User: What surface does this 89-residue minibinder cover on its target, a surface-adhesin E family protein from Sphingomonas?

Target sequence: MLSYFAAIALSLTNAAAADSDWYYVDADSKGSNITFIDKGSIRTNAGGFTEAAMFSVLAQDEEGVSAYRFIVEFDCPANRSHLMTGEMFDSALKSDGPSDMGVEWEGTDPGTQGETILKFVCSKGASAPDSKSLGAAFPLAKGRAILAERAAKKGS

Starting binder: MDIKEIRKIVQFILFFKYGYPNPKAIDEAVKLYLEDDEGSEKELDKLIKRYAKEVAKDKKDPEKAEKKFEKDVFKALNKALKKAKKKAK

Predicted complex (target, then binder):
């Protein structure tokens, strides 16, 4: 009795939320934004879809917005995605909280950023074996540094 | 009714679908949509068509991509307006 119920209780305790674990996935070709996935957030939900948190950083503030966070649902076999929530952050990482989006499922076009993100999430990061953990903090400063470095190389 | 909330929802949808980070254009589109008079409708159509061409220029079928973007902008505007009205209650 003791060992079986103790194991169940310990399993429930071990399901506590893990720290975020941000990985670079893609940047737009114009250098205006860069996207990261929280690998620690990737999970299969009750509907059988794969969920993940996505963080997109703008190269420059636009009307007080520095970054977006999205919770996205992926239908990996069908190459479709579904935006569940969206959230805006300013340069101090302040936010008014997430908004429930309820956006329709959208197919993923080959050769797009959306395909790159879907492949990363659906392979749990295996599609980008050279991408490294950036840690648990939202990668705003790191994202801007990467974009700035790329802009400097293009201008030279 | 919260115009800021409407702008935010449209911005989320269009950024997620197209990676389009132009909040000023979204602001103008929302303003024109809410004014809802003949002059504003023409200005909104011009604005959306201009951005649809930018979104579509590198696509396999640019004309199809333009029409899809235009449709998605109006869908985003309608969804944002409905959601902001629910939140105001």
């Amino acid at each position: 009795m003791l060992s079986y119920f103790a194991a169940i209780a310990l399993s429930l305790t071990n399901a506590a939320a893990a720290d975020s674990d941000w990985y670079y996935v893609d940047a737009d070709s114009k250098g205006s934004n860069i996207t990261f996935i929280d690998k620690g957030s990737i999970r299969t939900n009750a509907g059988g879809f794969t969920e993940a948190a996505m963080f997109s950083v703008l190269a420059q503030d636009e009307e007080g917005v520095s970054a977006y966070r999205f919770i996205v649902e992926f239908d990996c076999p069908a190459n479709r995605s579904h935006l569940m929530t969206g959230e805006m952050f300013d340069s101090a990482l302040k936010s008014d909280g997430p908004s429930d989006m309820g956006v329709e499922w959208e197919g993923t076009d080959p050769g797009t950023q959306g395909e790159t993100i879907l492949k990363f999430v659906c392979s749990k990061g295996a599609s980008a074996p050279d991408s490294k953990s950036l840690g648990a903090a939202f990668p705003l400063a790191k994202g801007r540094a990467i974009l700035a470095e790329r802009a400097a190389k293009k201008g030279s | 009714m919260d115009i800021k909330e409407i702008r935010k929802i449209v911005q989320f949808i269009l950024f997620f679908k197209y990676g389009y980070p132009n909040p000023k254009a979204i602001d103008e589109a929302v303003k024109l949509y809410l004014e809802d008079d003949e002059g504003s409708e023409k200005e909104l159509d011009k604005l959306i068509k201009r951005y649809a061409k930018e979104v579509a220029k590198d696509k396999k079928d640019p004309e199809k991509a333009e029409k899809k973007f235009e449709k998605d902008v109006f869908k985003a505007l309608n969804k944002a307006l409905k959601k902001a009205k629910k939140k105001a209650k």

Reply: It covers a patch of strands bearing target L58, Y68, F70, V72, L83 and M88, bordered by loops carrying E62, E63 and M101. The binder's first helix lays F12, F15 and F16 across this largely hydrophobic surface. All structures and outcomes here are computed, with each effect judged from a predicted interface and nothing measured in a lab.

User: The first trial changes binder P to A at position 21 and P to H at position 23. What happens?

Reply: The pair is computed to be favorable and becomes the working design. In the loop, A21 rests against target L58, which proline only grazed. On helix 2, H23 keeps proline's contacts with target E62 and E63, reaches V65 and M88, and hydrogen-bonds to Y68 and the E62 backbone. Binder Q11 loses its bond to Y68. Histidine's polar ring plausibly suits this mixed edge, though the substitutions are not separated.

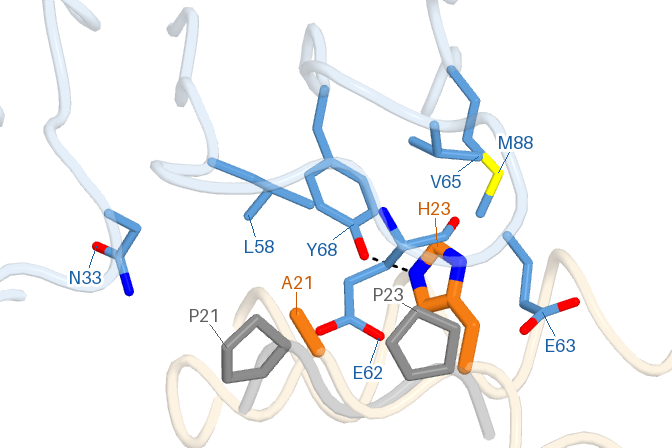
P to H at position 23 and P to A at position 21 near target L58, E62 and Y68, with old side chains gray, new ones orange and target residues blue. The close-ups each come from a single predicted structure, whose polar contacts are dashed; a bond that most other predictions lack is treated as absent in the text.

User: What about Q to R at position 11 with F to S at position 12?

Reply: This too is computed to be favorable, and both carry forward. On helix 1, R11 keeps glutamine's contact with target M88 and adds a backbone hydrogen bond to Y68. S12 gives up phenylalanine's broad contact around target Y68, F70 and M88, retaining only M101. Elsewhere, binder K8 and K79 gain bonds to the target backbone, and binder D58 pairs with target K30. A smaller residue may let the helix settle differently, but that is an inference.

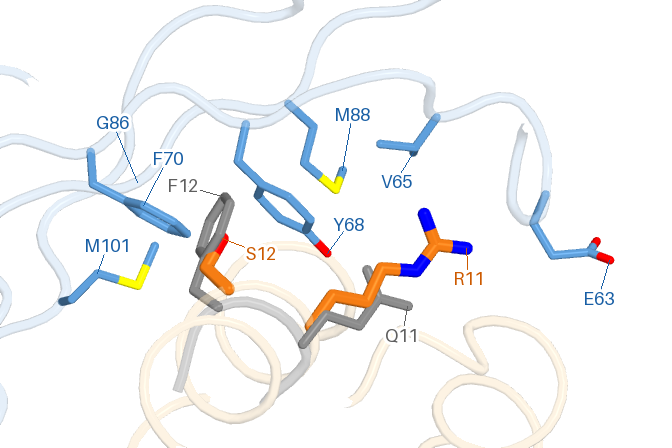
F to S at position 12 and Q to R at position 11 near target Y68, F70, M88 and M101.

User: And S to V at position 12 with D to Q at position 58?

Reply: The computed effect is neutral, so the working design stays. V12 adds target F70 and M88 to serine's M101 contact, while Q58, in a loop, loses the salt bridge to target K30. These may offset each other, or neither may matter much.

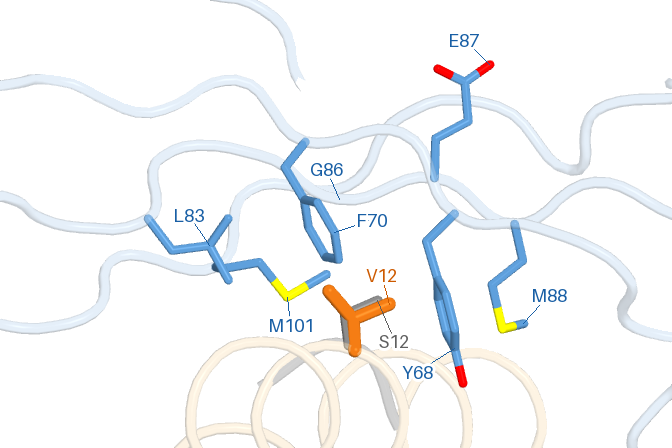
S to V at position 12 near target F70, M88 and M101.

User: How do F to L at position 16 and H to I at position 23 fare?

Reply: They are computed to be strongly unfavorable and are dropped. On helix 1, L16 still meets target M54, V72 and L83 but no longer reaches F70. I23 stays beside target E62, E63 and V65 but loses Y68, and its side chain cannot hydrogen-bond. Either loss could contribute.

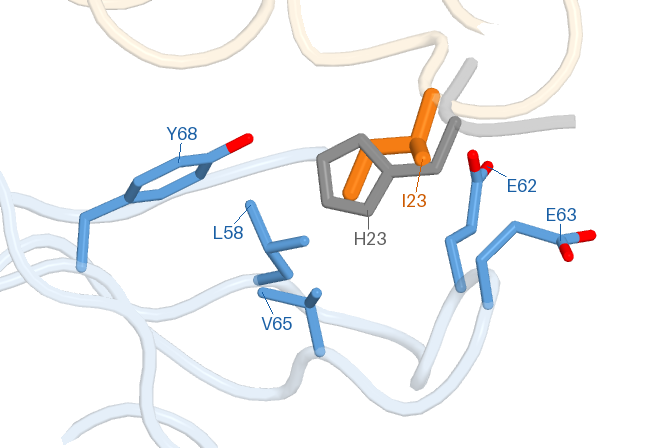
H to I at position 23 near target E62, V65 and Y68.

User: Suppose S goes to N at position 12 and K to W at position 17.

Reply: That is computed to be neutral, and neither is kept. N12 adds contact with target F70 and G86 and a hydrogen bond to the E87 backbone. W17, on helix 1, only brushes target E106, where lysine formed a salt bridge. That bridge seems dispensable, at least alongside N12.

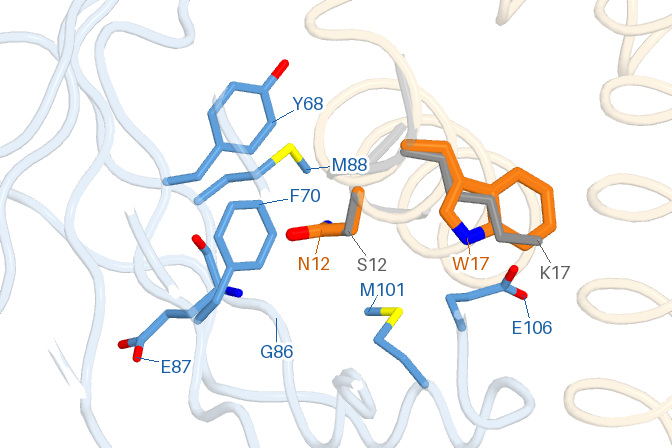
S to N at position 12 and K to W at position 17 near target F70, E87 and E106.

User: What follows from F to Y at position 16 with K to S at position 79?

Reply: The prediction is essentially unchanged, as is the working design. Y16 keeps phenylalanine's hydrophobic partners and adds a hydrogen bond to target S81. On helix 4, S79 gives up lysine's contacts with target G102 and V103 and its salt bridge to E104, and only skims M101.

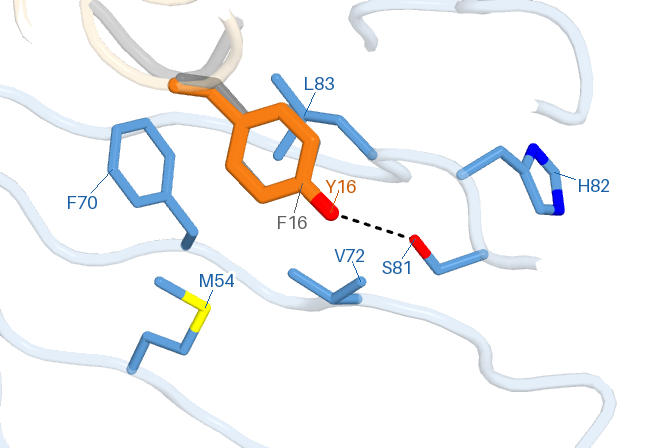
F to Y at position 16 near target M54, F70, S81 and L83.

User: And F to W at position 16 with K to H at position 24?

Reply: Again the result is computed to be neutral, and neither carries forward. W16 meets target M54, F70, V72 and L83 just as phenylalanine does, so the site apparently accepts a larger ring. On helix 2, H24 lies against target E63 as lysine did.

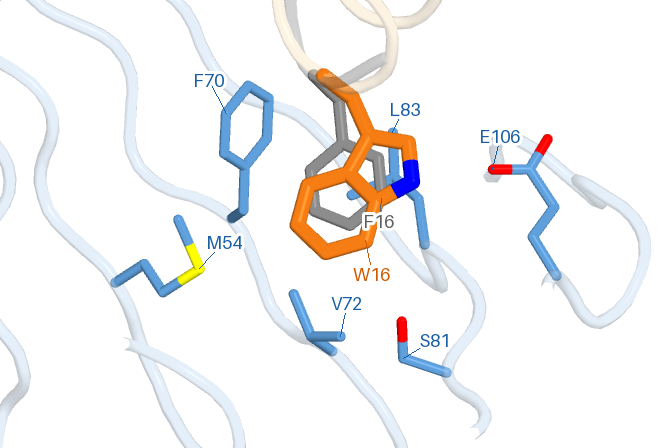
F to W at position 16 near target M54, F70, V72 and L83.

User: How about R to M at position 11 with F to L at position 16?

Reply: This combination is computed to be highly unfavorable and is discarded. M11 touches target Y68 but loses arginine's backbone bond to it and the M88 contact. L16 again misses target F70, despite a new backbone bond to G114, and binder F15 slips off target L58. Both large setbacks share L16, which suggests an aromatic ring matters here, although leucine never appears alone.

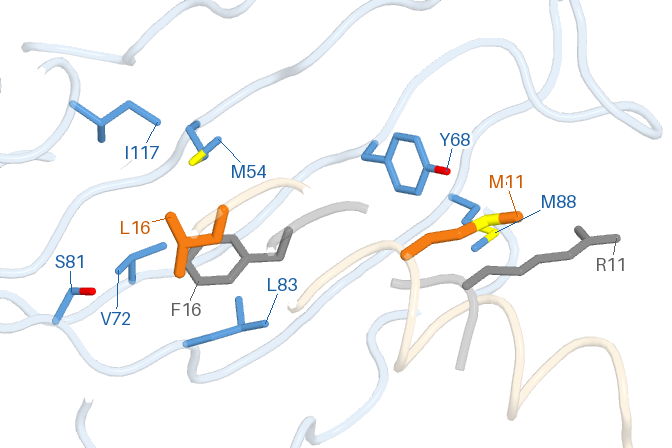
F to L at position 16 and R to M at position 11 near target M54, Y68, L83 and M88.

User: What do F to L at position 15 and H to Y at position 23 do?

Reply: They are computed to be unfavorable, so the working design stands. On helix 1, L15 keeps target N33, S56, Y68 and F70 but loses L58. Y23 touches target L58, E62 and Y68, yet forms none of histidine's hydrogen bonds and leaves E63 and V65. A ring alone may not suffice at 23, though L15 could also be responsible.

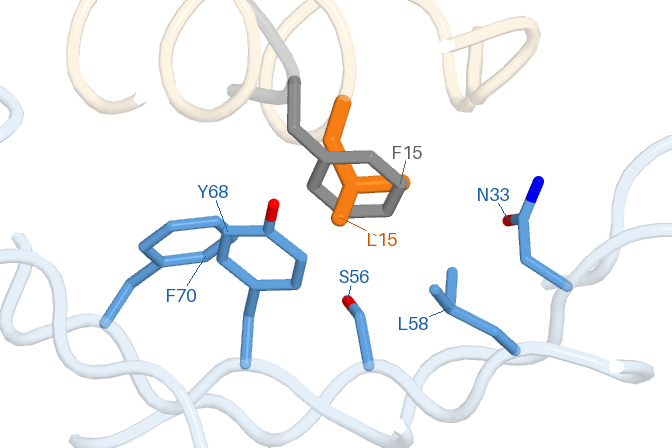
F to L at position 15 near target N33, L58, Y68 and F70.

User: Take A to P at position 21 with N to T at position 22.

Reply: These loop substitutions are computed to be neutral and are not retained. P21 loses alanine's contact with target L58, while T22, like asparagine, only grazes target E62. Since restoring proline costs nothing evident, H23 probably explains more of the first trial's gain.

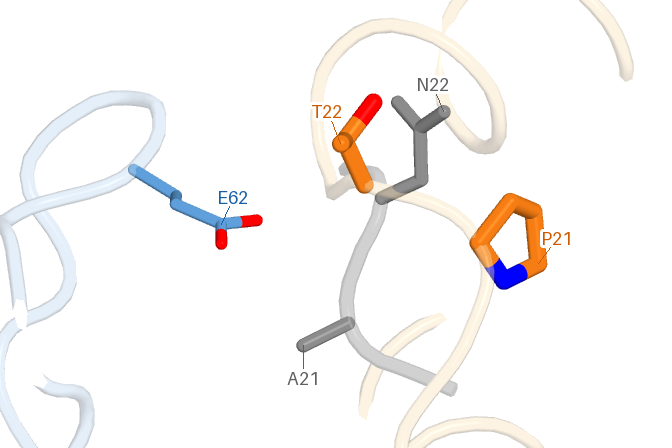
A to P at position 21 and N to T at position 22 near target E62, with the old binder laid onto the new pose.

User: What of F to E at position 15 with K to R at position 17?

Reply: The outcome is computed to be unfavorable, and both are set aside. E15 hydrogen-bonds to target N33 and still touches Y68 and F70, but loses S56 and L58. R17 preserves the salt bridge to target E106. The likelier cost is therefore replacing a hydrophobic ring with a charge on a largely nonpolar patch.

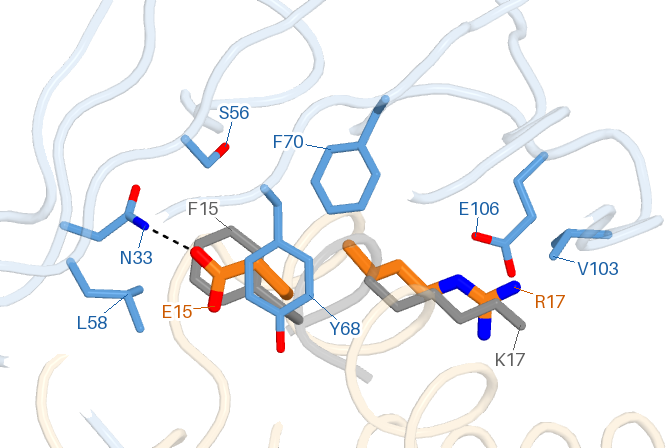
F to E at position 15 and K to R at position 17 near target N33, L58, F70 and E106.

User: And K to S at position 79 with K to Q at position 83?

Reply: Together they are computed to be favorable, giving a new working design. Both helix 4 lysines lose their salt bridges, to target E104 and D100 respectively. S79 instead hydrogen-bonds to the backbone of target M101 and G102, while Q83 lies against D100 and G102. Binder I9, S12 and I13 gain contacts with target S99, Y68 and M101 respectively. Shorter polar side chains may fit this loop more closely, but S79 brought no gain alongside Y16, so it cannot take sole credit.

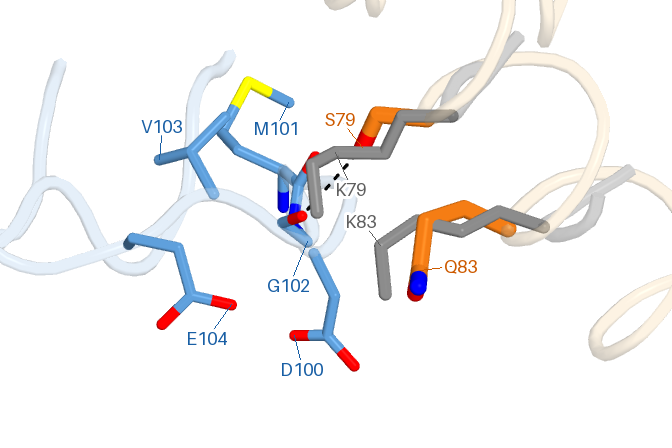
K to S at position 79 and K to Q at position 83 near target D100, M101, G102 and E104.

User: What happens with F to Y at position 74 and N to E at position 78?

Reply: The computed effect is neutral, and neither is adopted. Both sit on helix 4 and have no consistent contact with the target before or after.

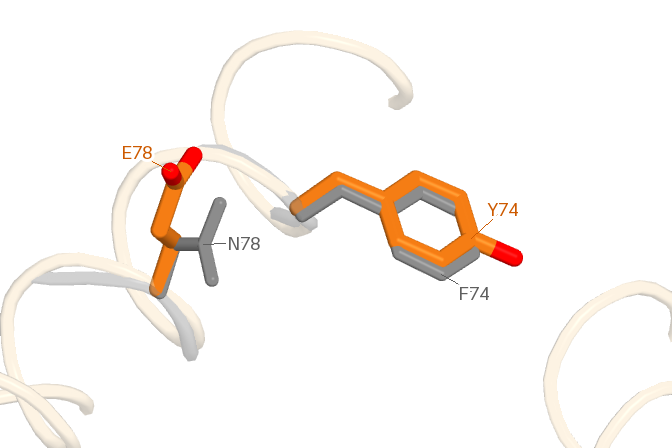
F to Y at position 74 and N to E at position 78, with no target residue close enough to draw.

User: How does R to M at position 11 fare with I to G at position 13?

Reply: That pair is computed to be unfavorable and is left out. M11 keeps target M88 but loses the backbone bond to Y68. G13 removes the side chain that lay against target M101 and V103, and glycine may also loosen helix 1. M11 appears in two setbacks, each with another plausible cause.

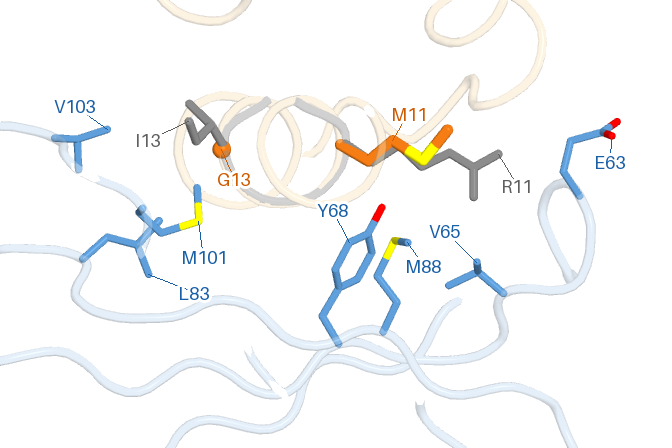
R to M at position 11 and I to G at position 13 near target Y68, M88, M101 and V103.

User: And Q to F at position 83 with K to F at position 87?

Reply: These are computed to be unfavorable, and the working design holds. F83 touches target D100 and G102 as glutamine did. Further along helix 4, F87 loses lysine's faint contact with target P98 and S99. Binder S79 loses its bond to the target M101 backbone, and binder I9 and S12 lose their recently gained contacts. Bulky rings may sit poorly beside this polar loop.

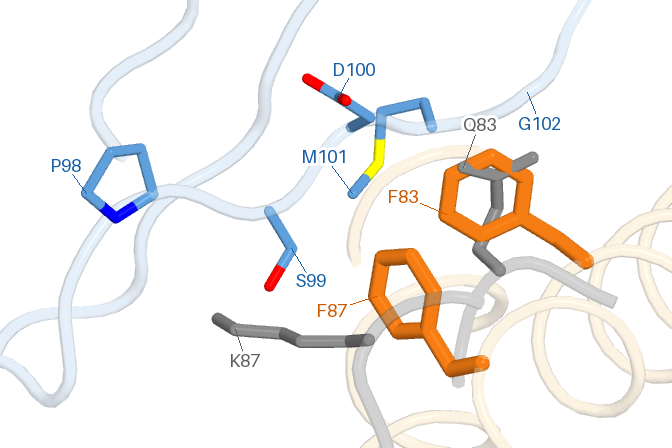
Q to F at position 83 and K to F at position 87 near target P98, S99, D100 and G102.

User: Which design comes out best overall?

Reply: The one from trial 12, carrying R11, S12, A21, H23, S79 and Q83. It is computed to be far more favorable than the start, with a confidently predicted interface.

Final binder: MDIKEIRKIVRSILFFKYGYANHKAIDEAVKLYLEDDEGSEKELDKLIKRYAKEVAKDKKDPEKAEKKFEKDVFKALNSALKQAKKKAK

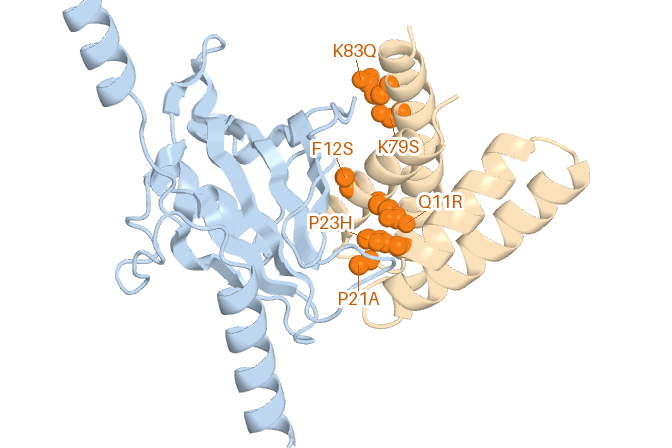
The whole final complex, with the target pale blue, the binder pale orange and side chains that differ from the start as orange spheres.

User: So what does this target want from a binder?

Reply: Reading these paired substitutions cautiously, the predictions favor an aromatic core on the target's strands: binder F15 across target L58, Y68 and F70, and F, Y or W at 16 against target M54, F70, V72 and L83. Beside that core, they favor arginine at 11, a modest side chain such as S, V or N at 12, and isoleucine at 13 against target M101 and V103.

At the edges, they favor histidine at 23, bonding to target E62 and Y68, and uncharged polar residues at 79 and 83 along the target's D100 to G102 loop. Extra salt bridges are no guarantee, since one between binder K8 and target D96 appears only in neutral or unfavorable trials.

The predictions argue against leucine at 15 or 16, glutamate at 15 and glycine at 13. Less certainly, they also disfavor methionine at 11, isoleucine or tyrosine at 23, and phenylalanines at 83 and 87 together.